Biochemist: The target is a bacterial acyl carrier protein: MESIIRDRIEETFLNELPVESLRQLAIDLNEEGIGKDTILKEFHEFDAFLIKEWRDIEVDILEDVIDMMTGYYVGRNLELK

The starting binder is a nanobody: DVQLVESGGGLVQAGGSLRLSCAASGFTISKHTMYWGRQAPGKGREWVSGISSRGGTTAYASSVKGRFTISRDNAKNTLYLQMNNLKPEDTALYYCAKRLEGPGRGYYSEDDMYWGQGTQVTVSS

A model of the two together, with the target as the first chain:
Amino acid sequence: MESIIRDRIEETFLNELPVESLRQLAIDLNEEGIGKDTILKEFHEFDAFLIKEWRDIEVDILEDVIDMMTGYYVGRNLELK
Amino acid sequence: DVQLVESGGGLVQAGGSLRLSCAASGFTISKHTMYWGRQAPGKGREWVSGISSRGGTTAYASSVKGRFTISRDNAKNTLYLQMNNLKPEDTALYYCAKRLEGPGRGYYSEDDMYWGQGTQVTVSS
Repeated sequence: MESIIRDRIEETFLNELPVESLRQLAIDLNEEGIGKDTILKEFHEFDAFLIKEWRDIEVDILEDVIDMMTGYYVGRNLELK
Repeated sequence: DVQLVESGGGLVQAGGSLRLSCAASGFTISKHTMYWGRQAPGKGREWVSGISSRGGTTAYASSVKGRFTISRDNAKNTLYLQMNNLKPEDTALYYCAKRLEGPGRGYYSEDDMYWGQGTQVTVSS
């Protein structure tokens, strides 16, 4: 489960619009039955991995989507269950 | 001009504590993931810890996890490293770092980092 989610996150960074692709991934995972809190946990764990790998550009992208999931991105917030 | 100035190092006995500071100028740390690294005598530079721009995510090298705490005060433009239960193997020159802006940002490498001058930590047994 976790490695599959990590692979899907990595794929979003290959897109021209990685913020939008990652936002859509959060929606897709939730529709697949993964709860909001679990998605947040996986995203936070991947964020720590990115920091350890010196991938701070991708940290910024991932944290934008985390803000959307937690109500801190005015105009783009997600409603996940 | 970008500057990172580390302070708070010194000589401490094993089991002791120190708090390092990194005063930033020429940019605002609030927009950057910030890092601590260290270099022991005769060794290469080692990643120690990192903290995301908002401070919500931290990461640590396994050798320091549970003993060191990275934090930031964006209002003071300052990065911190609280070091507890220090061991002789923690002896090193400690640096803070941020990613350079400009050409070459498309690749992830520690060589694309701006490093401070460092502050010496010496832990005696």

How does it sit?

Structural biologist: All structures and outcomes here are computed, not measured. Numbering runs sequentially along each chain, without an antibody scheme. The target's Trp54 is surrounded by binder Tyr35, Trp47, Glu110, Met113 and Trp115, and its Ile51 meets binder Thr33, Tyr35, Trp47, Thr57 and Ala59. The binder's Tyr35 and Arg99 engage target Asp56, while CDR2 faces acidic helical residues.

Biochemist: Does a mutant with binder Arg99 to Met and Tyr108 to Asp bind better or worse?

Structural biologist: Far worse, by prediction, with no reliable placement. In CDR3, Arg99 originally forms a salt bridge with target Asp56, and Tyr108 rests against target Arg55. A more negative loop may suit this acidic surface poorly, but neither substitution is isolated.

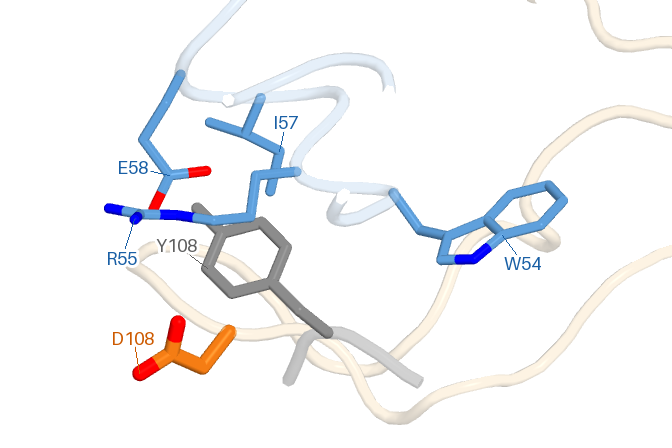
Tyr108 to Asp near target Trp54, Arg55 and Glu58, with the old side chain gray, the new orange and target residues blue. In every panel, a dashed line is a polar contact in that particular model; the text counts only contacts that most of the models share.

Biochemist: Is Thr57 to Tyr beneficial, detrimental or neutral?

Structural biologist: Strongly detrimental in the model. This CDR2 threonine hydrogen-bonds to target Asp47 and fits against target Ala48 and Ile51. Tyrosine yields no convincing complex, perhaps because its ring is too large.

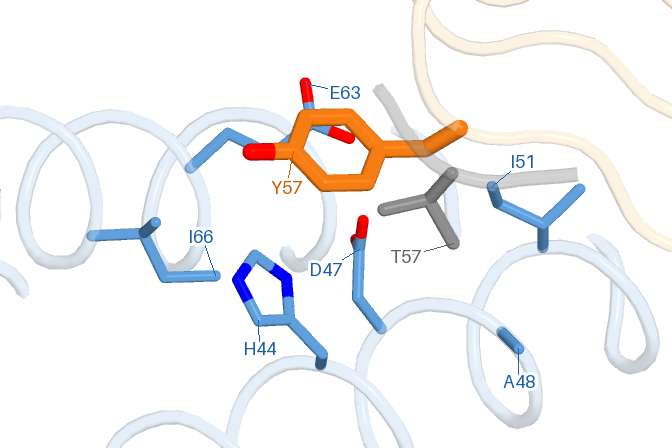
Thr57 to Tyr near target Asp47, Ala48 and Ile51.

Biochemist: Should Lys31 to Arg weaken binding?

Structural biologist: No, predicted binding is about the same. The CDR1 lysine only grazes target Asp60, and arginine makes no lasting contact. Lysine stays.

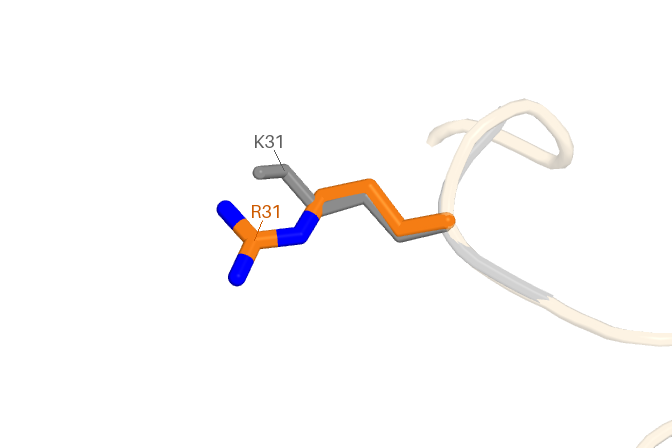
Lys31 to Arg, with no target residue close enough to draw.

Biochemist: Is Ser52 to Lys a gain, a loss or neutral?

Structural biologist: A large predicted loss. The small CDR2 serine hydrogen-bonds to target Glu63. Lysine offers a complementary charge, yet the mutant has no dependable pose, suggesting too little room.

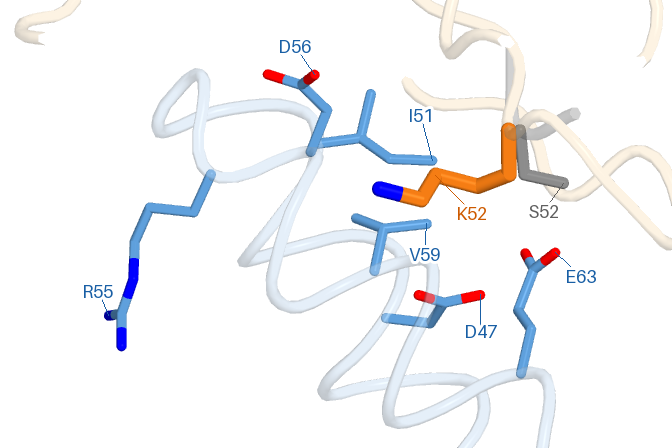
Ser52 to Lys, laid onto the earlier pose, near target Ile51, Val59 and Glu63.

Biochemist: Does Thr33 to Leu with Met113 to Leu lose affinity?

Structural biologist: Yes, predicted affinity falls sharply, and placement becomes uncertain. Thr33 in CDR1 normally touches target Ile51 and Asp56, and Met113 in CDR3 touches target Trp54. Leucine could fit badly at either site.

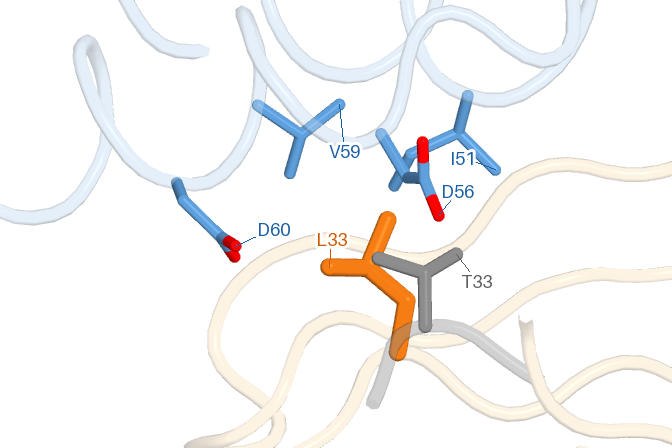
Thr33 to Leu near target Ile51 and Asp56.

Biochemist: Consider Tyr108 to Gln. Does it raise, lower or preserve binding?

Structural biologist: It raises predicted binding, making this mutant the current lead. Tyrosine's packing against target Arg55 goes, and glutamine finds no steady partner here. Binder Thr57 gains a hydrogen bond to target Glu63, but the local contacts don't explain the improvement.

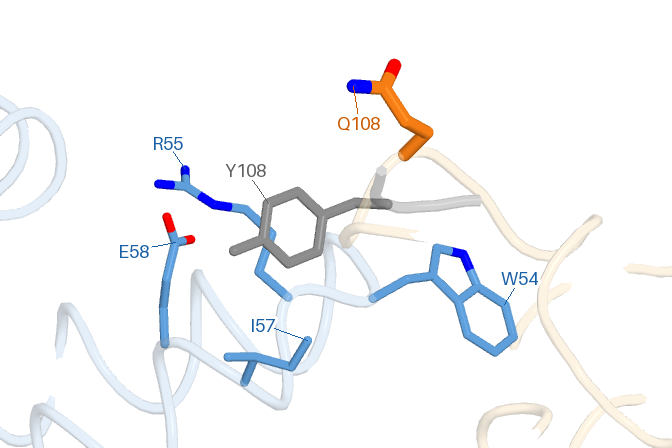
Tyr108 to Gln near target Arg55, Ile57 and Glu58.

Biochemist: Is Glu110 to Asp better or worse than that lead?

Structural biologist: Worse; modelled binding drops. Both CDR3 side chains lie against target Trp54. Aspartate's shorter reach may matter, though the contacts show no difference.

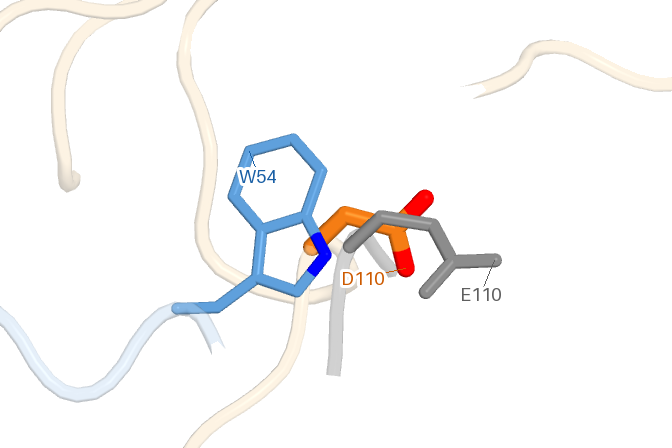
Glu110 to Asp beside target Trp54.

Biochemist: How would you label Arg54 to Lys with Pro103 to Leu?

Structural biologist: Beneficial, by prediction, so both join the current lead. In CDR2, Lys54 keeps salt bridges to target Asp64 and Asp67 but loses the one to Glu63. In CDR3, Leu103 brushes target Ile57. Binder Arg105 gains hydrogen bonds to the backbone of target Phe13 and Asn15, plus packing against Pro18, while binder Arg99 loses its bond to target Trp54's backbone. Removing proline may let the loop resettle, but either substitution could be responsible.

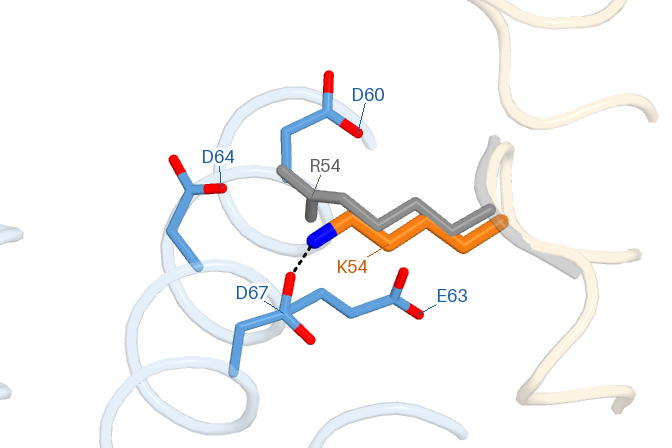
Arg54 to Lys near target Glu63, Asp64 and Asp67.

Biochemist: On this background, should Glu110 to Asp bind worse?

Structural biologist: Yes, far worse in the prediction. Aspartate still meets target Trp54, and binder Arg99 regains its backbone bond there, but binder Thr33 loses target Ile51. Shortening this side chain may shift the wider interface.

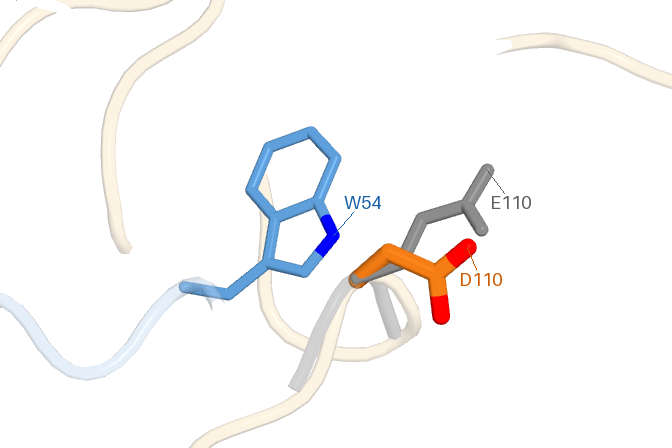
Glu110 to Asp beside target Trp54.

Biochemist: Gain, loss or neutral for the binder's Ile51 to Pro?

Structural biologist: A large computed loss, with no trustworthy pose. This CDR2 residue hardly reaches the target's own Ile51, so proline probably disturbs the backbone supporting its neighbours.

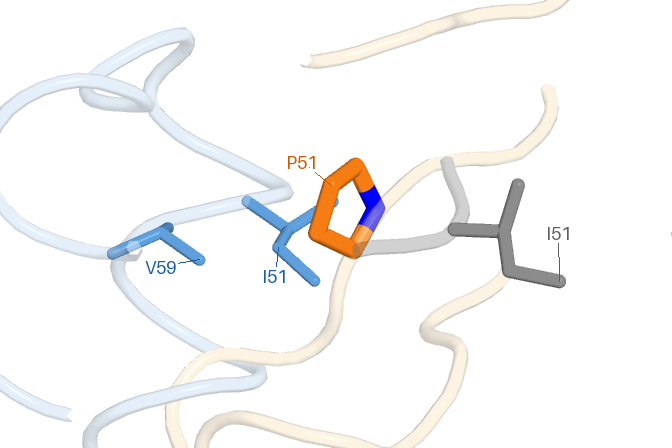
Binder Ile51 to Pro, laid onto the earlier pose, near target Ile51 and Val59.

Biochemist: Does Gly55 to Leu lose affinity?

Structural biologist: No, it gains predicted affinity and enters the current lead. Glycine has no stable contact, whereas this CDR2 leucine packs against target Glu63 and Ile66, and its backbone hydrogen-bonds to Glu63. That plausibly outweighs the losses: binder Thr33's packing with target Ile51, and salt bridges from binder Lys54 to target Asp67 and binder Arg105 to target Glu58.

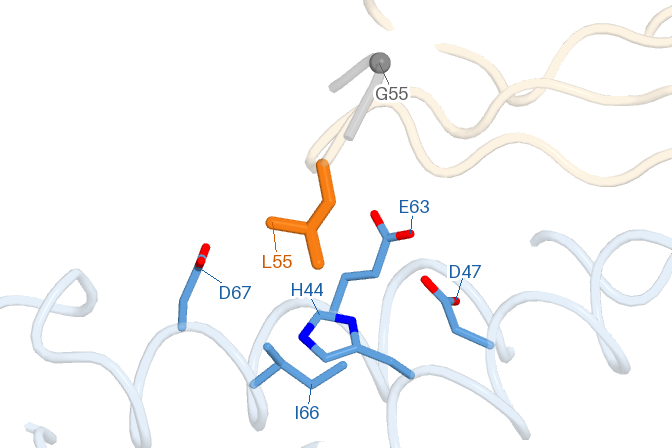
Gly55 to Leu, with the old binder laid onto the new pose, near target Glu63 and Ile66.

Biochemist: What does Arg99 to Val do to binding?

Structural biologist: It greatly lowers it in the model. Valine still touches target Asp56 but cannot form the salt bridge, and no longer reaches target Ile57. Binder Thr33 and Gln108 also lose contacts with that aspartate. Both charge and length seem useful here.

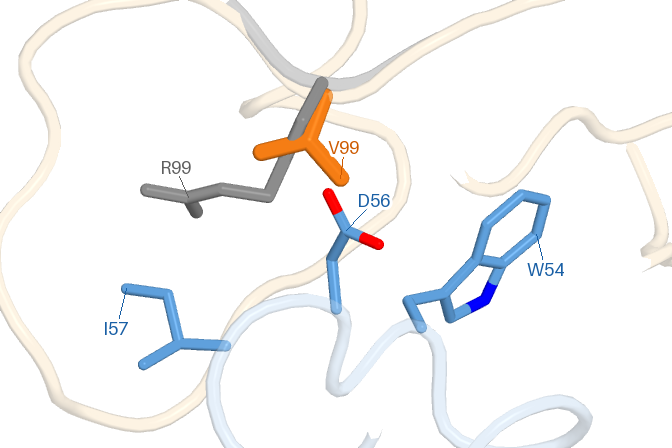
Arg99 to Val near target Trp54, Asp56 and Ile57.

Biochemist: Is Arg105 to Trp with Gln108 to Ile better or worse?

Structural biologist: Far worse, as modelled. In the current lead, Gln108 now hydrogen-bonds to the target backbone from Asp56 to Glu58, and to Glu58's side chain; isoleucine's side chain cannot. Trp105 lies against target Ile57 and Ile61 but gives up arginine's bonds to the target backbone. Binder Tyr35 also loses its bond to target Asp56. Nonpolar contact apparently cannot replace this network, though the substitutions' shares are unknown.

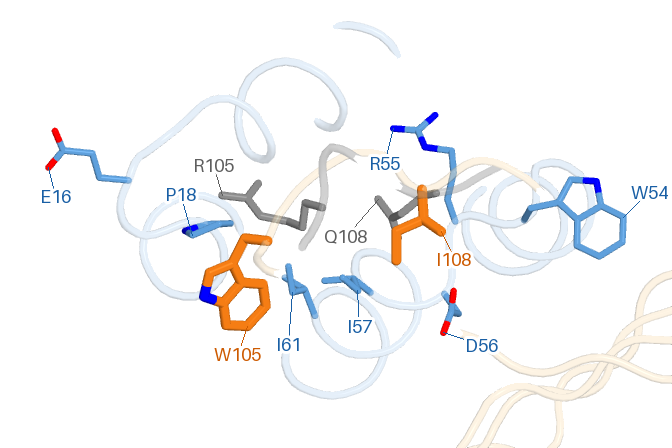
Arg105 to Trp and Gln108 to Ile near target Pro18, Asp56, Ile57 and Ile61.

Biochemist: Which label fits Tyr35 to Ser?

Structural biologist: Detrimental, by a wide predicted margin. The CDR1 tyrosine spans target Ile51, Trp54 and Asp56, hydrogen-bonding to the aspartate. Serine keeps only the tryptophan contact, presumably because its hydroxyl cannot reach as far.

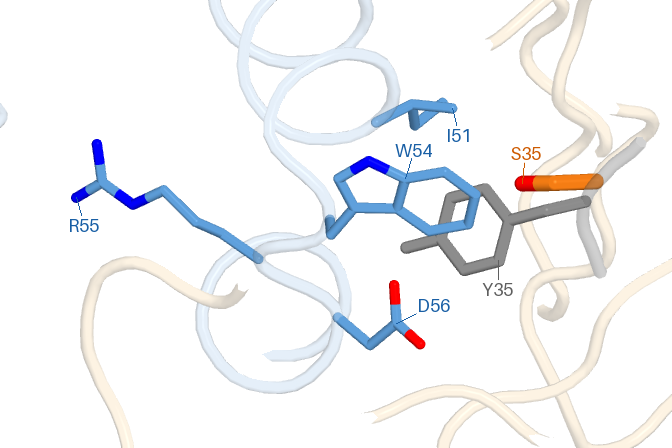
Tyr35 to Ser near target Ile51, Trp54 and Asp56.

Biochemist: Should Ser52 to Gly with Gly104 to Ala bind worse?

Structural biologist: Yes, much weaker binding is expected. Gly52 loses the hydrogen bond to target Glu63, although binder Lys54 gains packing against target Asp64. Position 104 skims target Ile57 either way. The missing hydroxyl is a plausible cause, but isn't isolated.

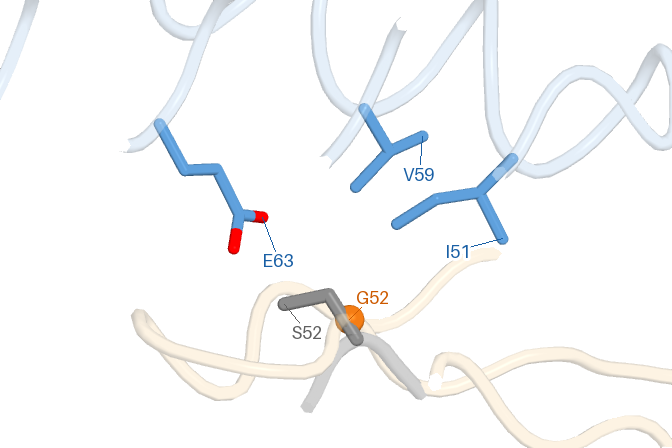
Ser52 to Gly near target Ile51, Val59 and Glu63.

Biochemist: Is Gly104 to Ser a gain, a loss or neutral?

Structural biologist: Neutral, by prediction. This CDR3 position remains at the fringe of target Ile57 and seems to tolerate a small side chain. Glycine stays.

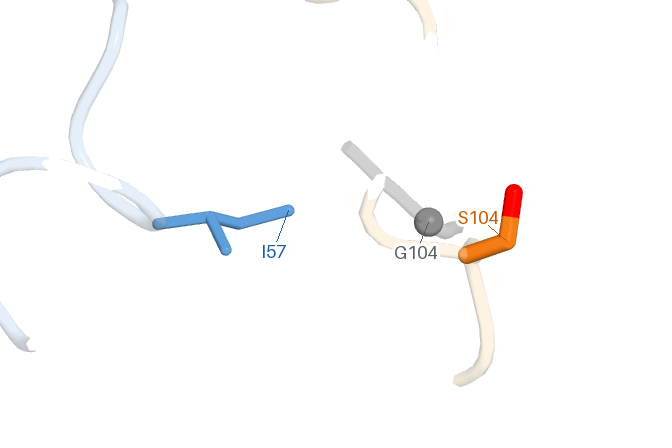
Gly104 to Ser near target Ile57.

Biochemist: Does Asp111 to Glu cost affinity?

Structural biologist: No, computed affinity is essentially preserved. Neither acid at this CDR3 position steadily touches the target, and the current lead is unchanged.

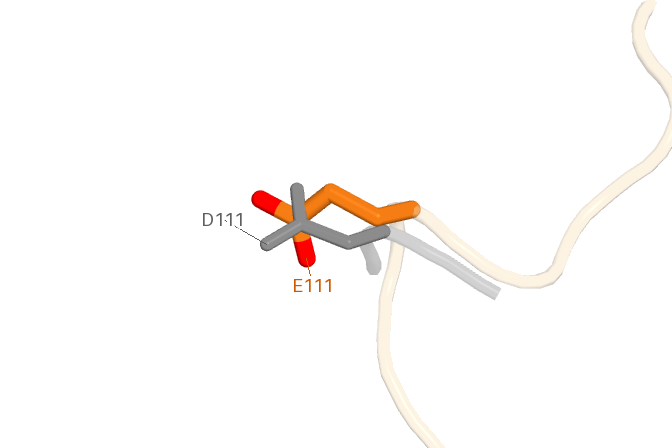
Asp111 to Glu, with no target residue close enough to draw.

Biochemist: Consider Arg99 to Ile with Gln108 to Tyr. What happens to binding?

Structural biologist: Predicted binding falls steeply. Ile99 touches target Asp56 without a salt bridge, and Tyr108 trades glutamine's hydrogen bonds for packing against target Trp54 and Ile57. Binder Tyr107 picks up target Arg55, but binder Thr33 and Glu110 lose their packing. Either substitution, or both, could contribute.

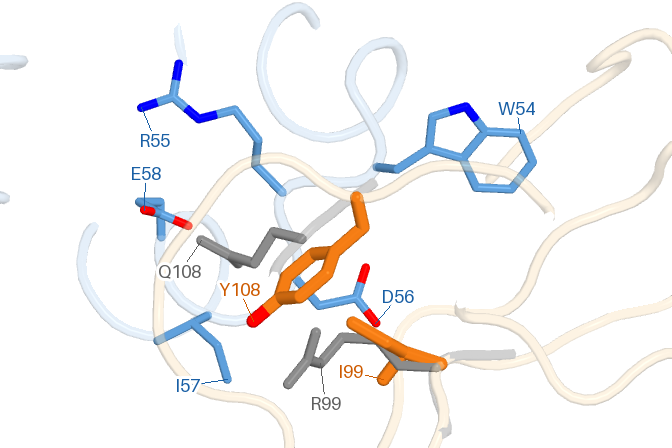
Arg99 to Ile and Gln108 to Tyr near target Trp54, Asp56 and Ile57.

Biochemist: Is Leu103 to Val better or worse?

Structural biologist: Neither; the prediction is about the same. Both only brush target Ile57, and binder Gln108 loses its bond to target Glu58's side chain at little apparent cost. Leucine stays.

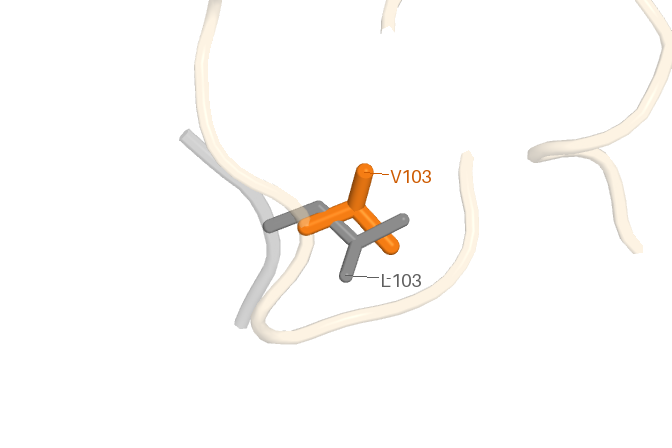
Leu103 to Val, with no target residue close enough to draw.

Biochemist: Which design is best overall?

Structural biologist: The one carrying Arg54 to Lys, Gly55 to Leu, Pro103 to Leu and Tyr108 to Gln. It has a confidently modelled interface and far better predicted binding than the start: DVQLVESGGGLVQAGGSLRLSCAASGFTISKHTMYWGRQAPGKGREWVSGISSKLGTTAYASSVKGRFTISRDNAKNTLYLQMNNLKPEDTALYYCAKRLEGLGRGYQSEDDMYWGQGTQVTVSS

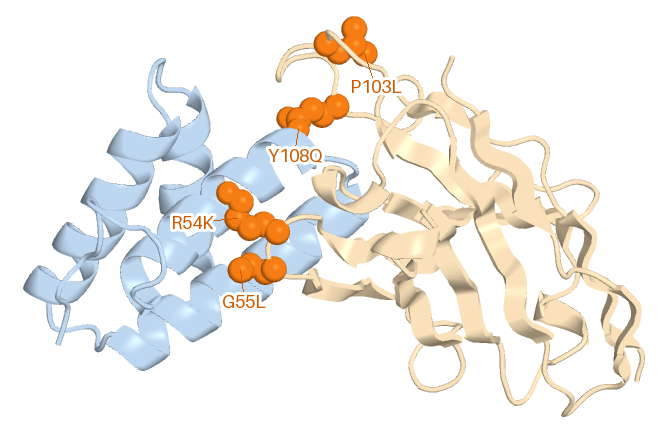
The final complex, with the target pale blue, the binder pale orange and substituted side chains as orange spheres.

Biochemist: What does this target want from a binder?

Structural biologist: The predictions favor enclosing target Trp54 with binder Tyr35, Trp47, Glu110, Met113 and Trp115, and meeting target Asp56 with Tyr35's hydroxyl and Arg99's long, positive side chain. In CDR2, they favor small hydroxyl residues at 52 and 57 for target Glu63 and Asp47, a positive residue at 54 for target Asp64, and leucine at 55 against target Ile66. In CDR3, they favor hydrogen bonding to the target backbone through Arg105 and Gln108. Binder positions 31, 103, 104 and 111 tolerate modest changes.

They disfavor bulk at binder positions 52 and 57, proline at 51, shorter side chains at 35, 99 and 110, and trading CDR3's polar contacts for hydrophobic ones.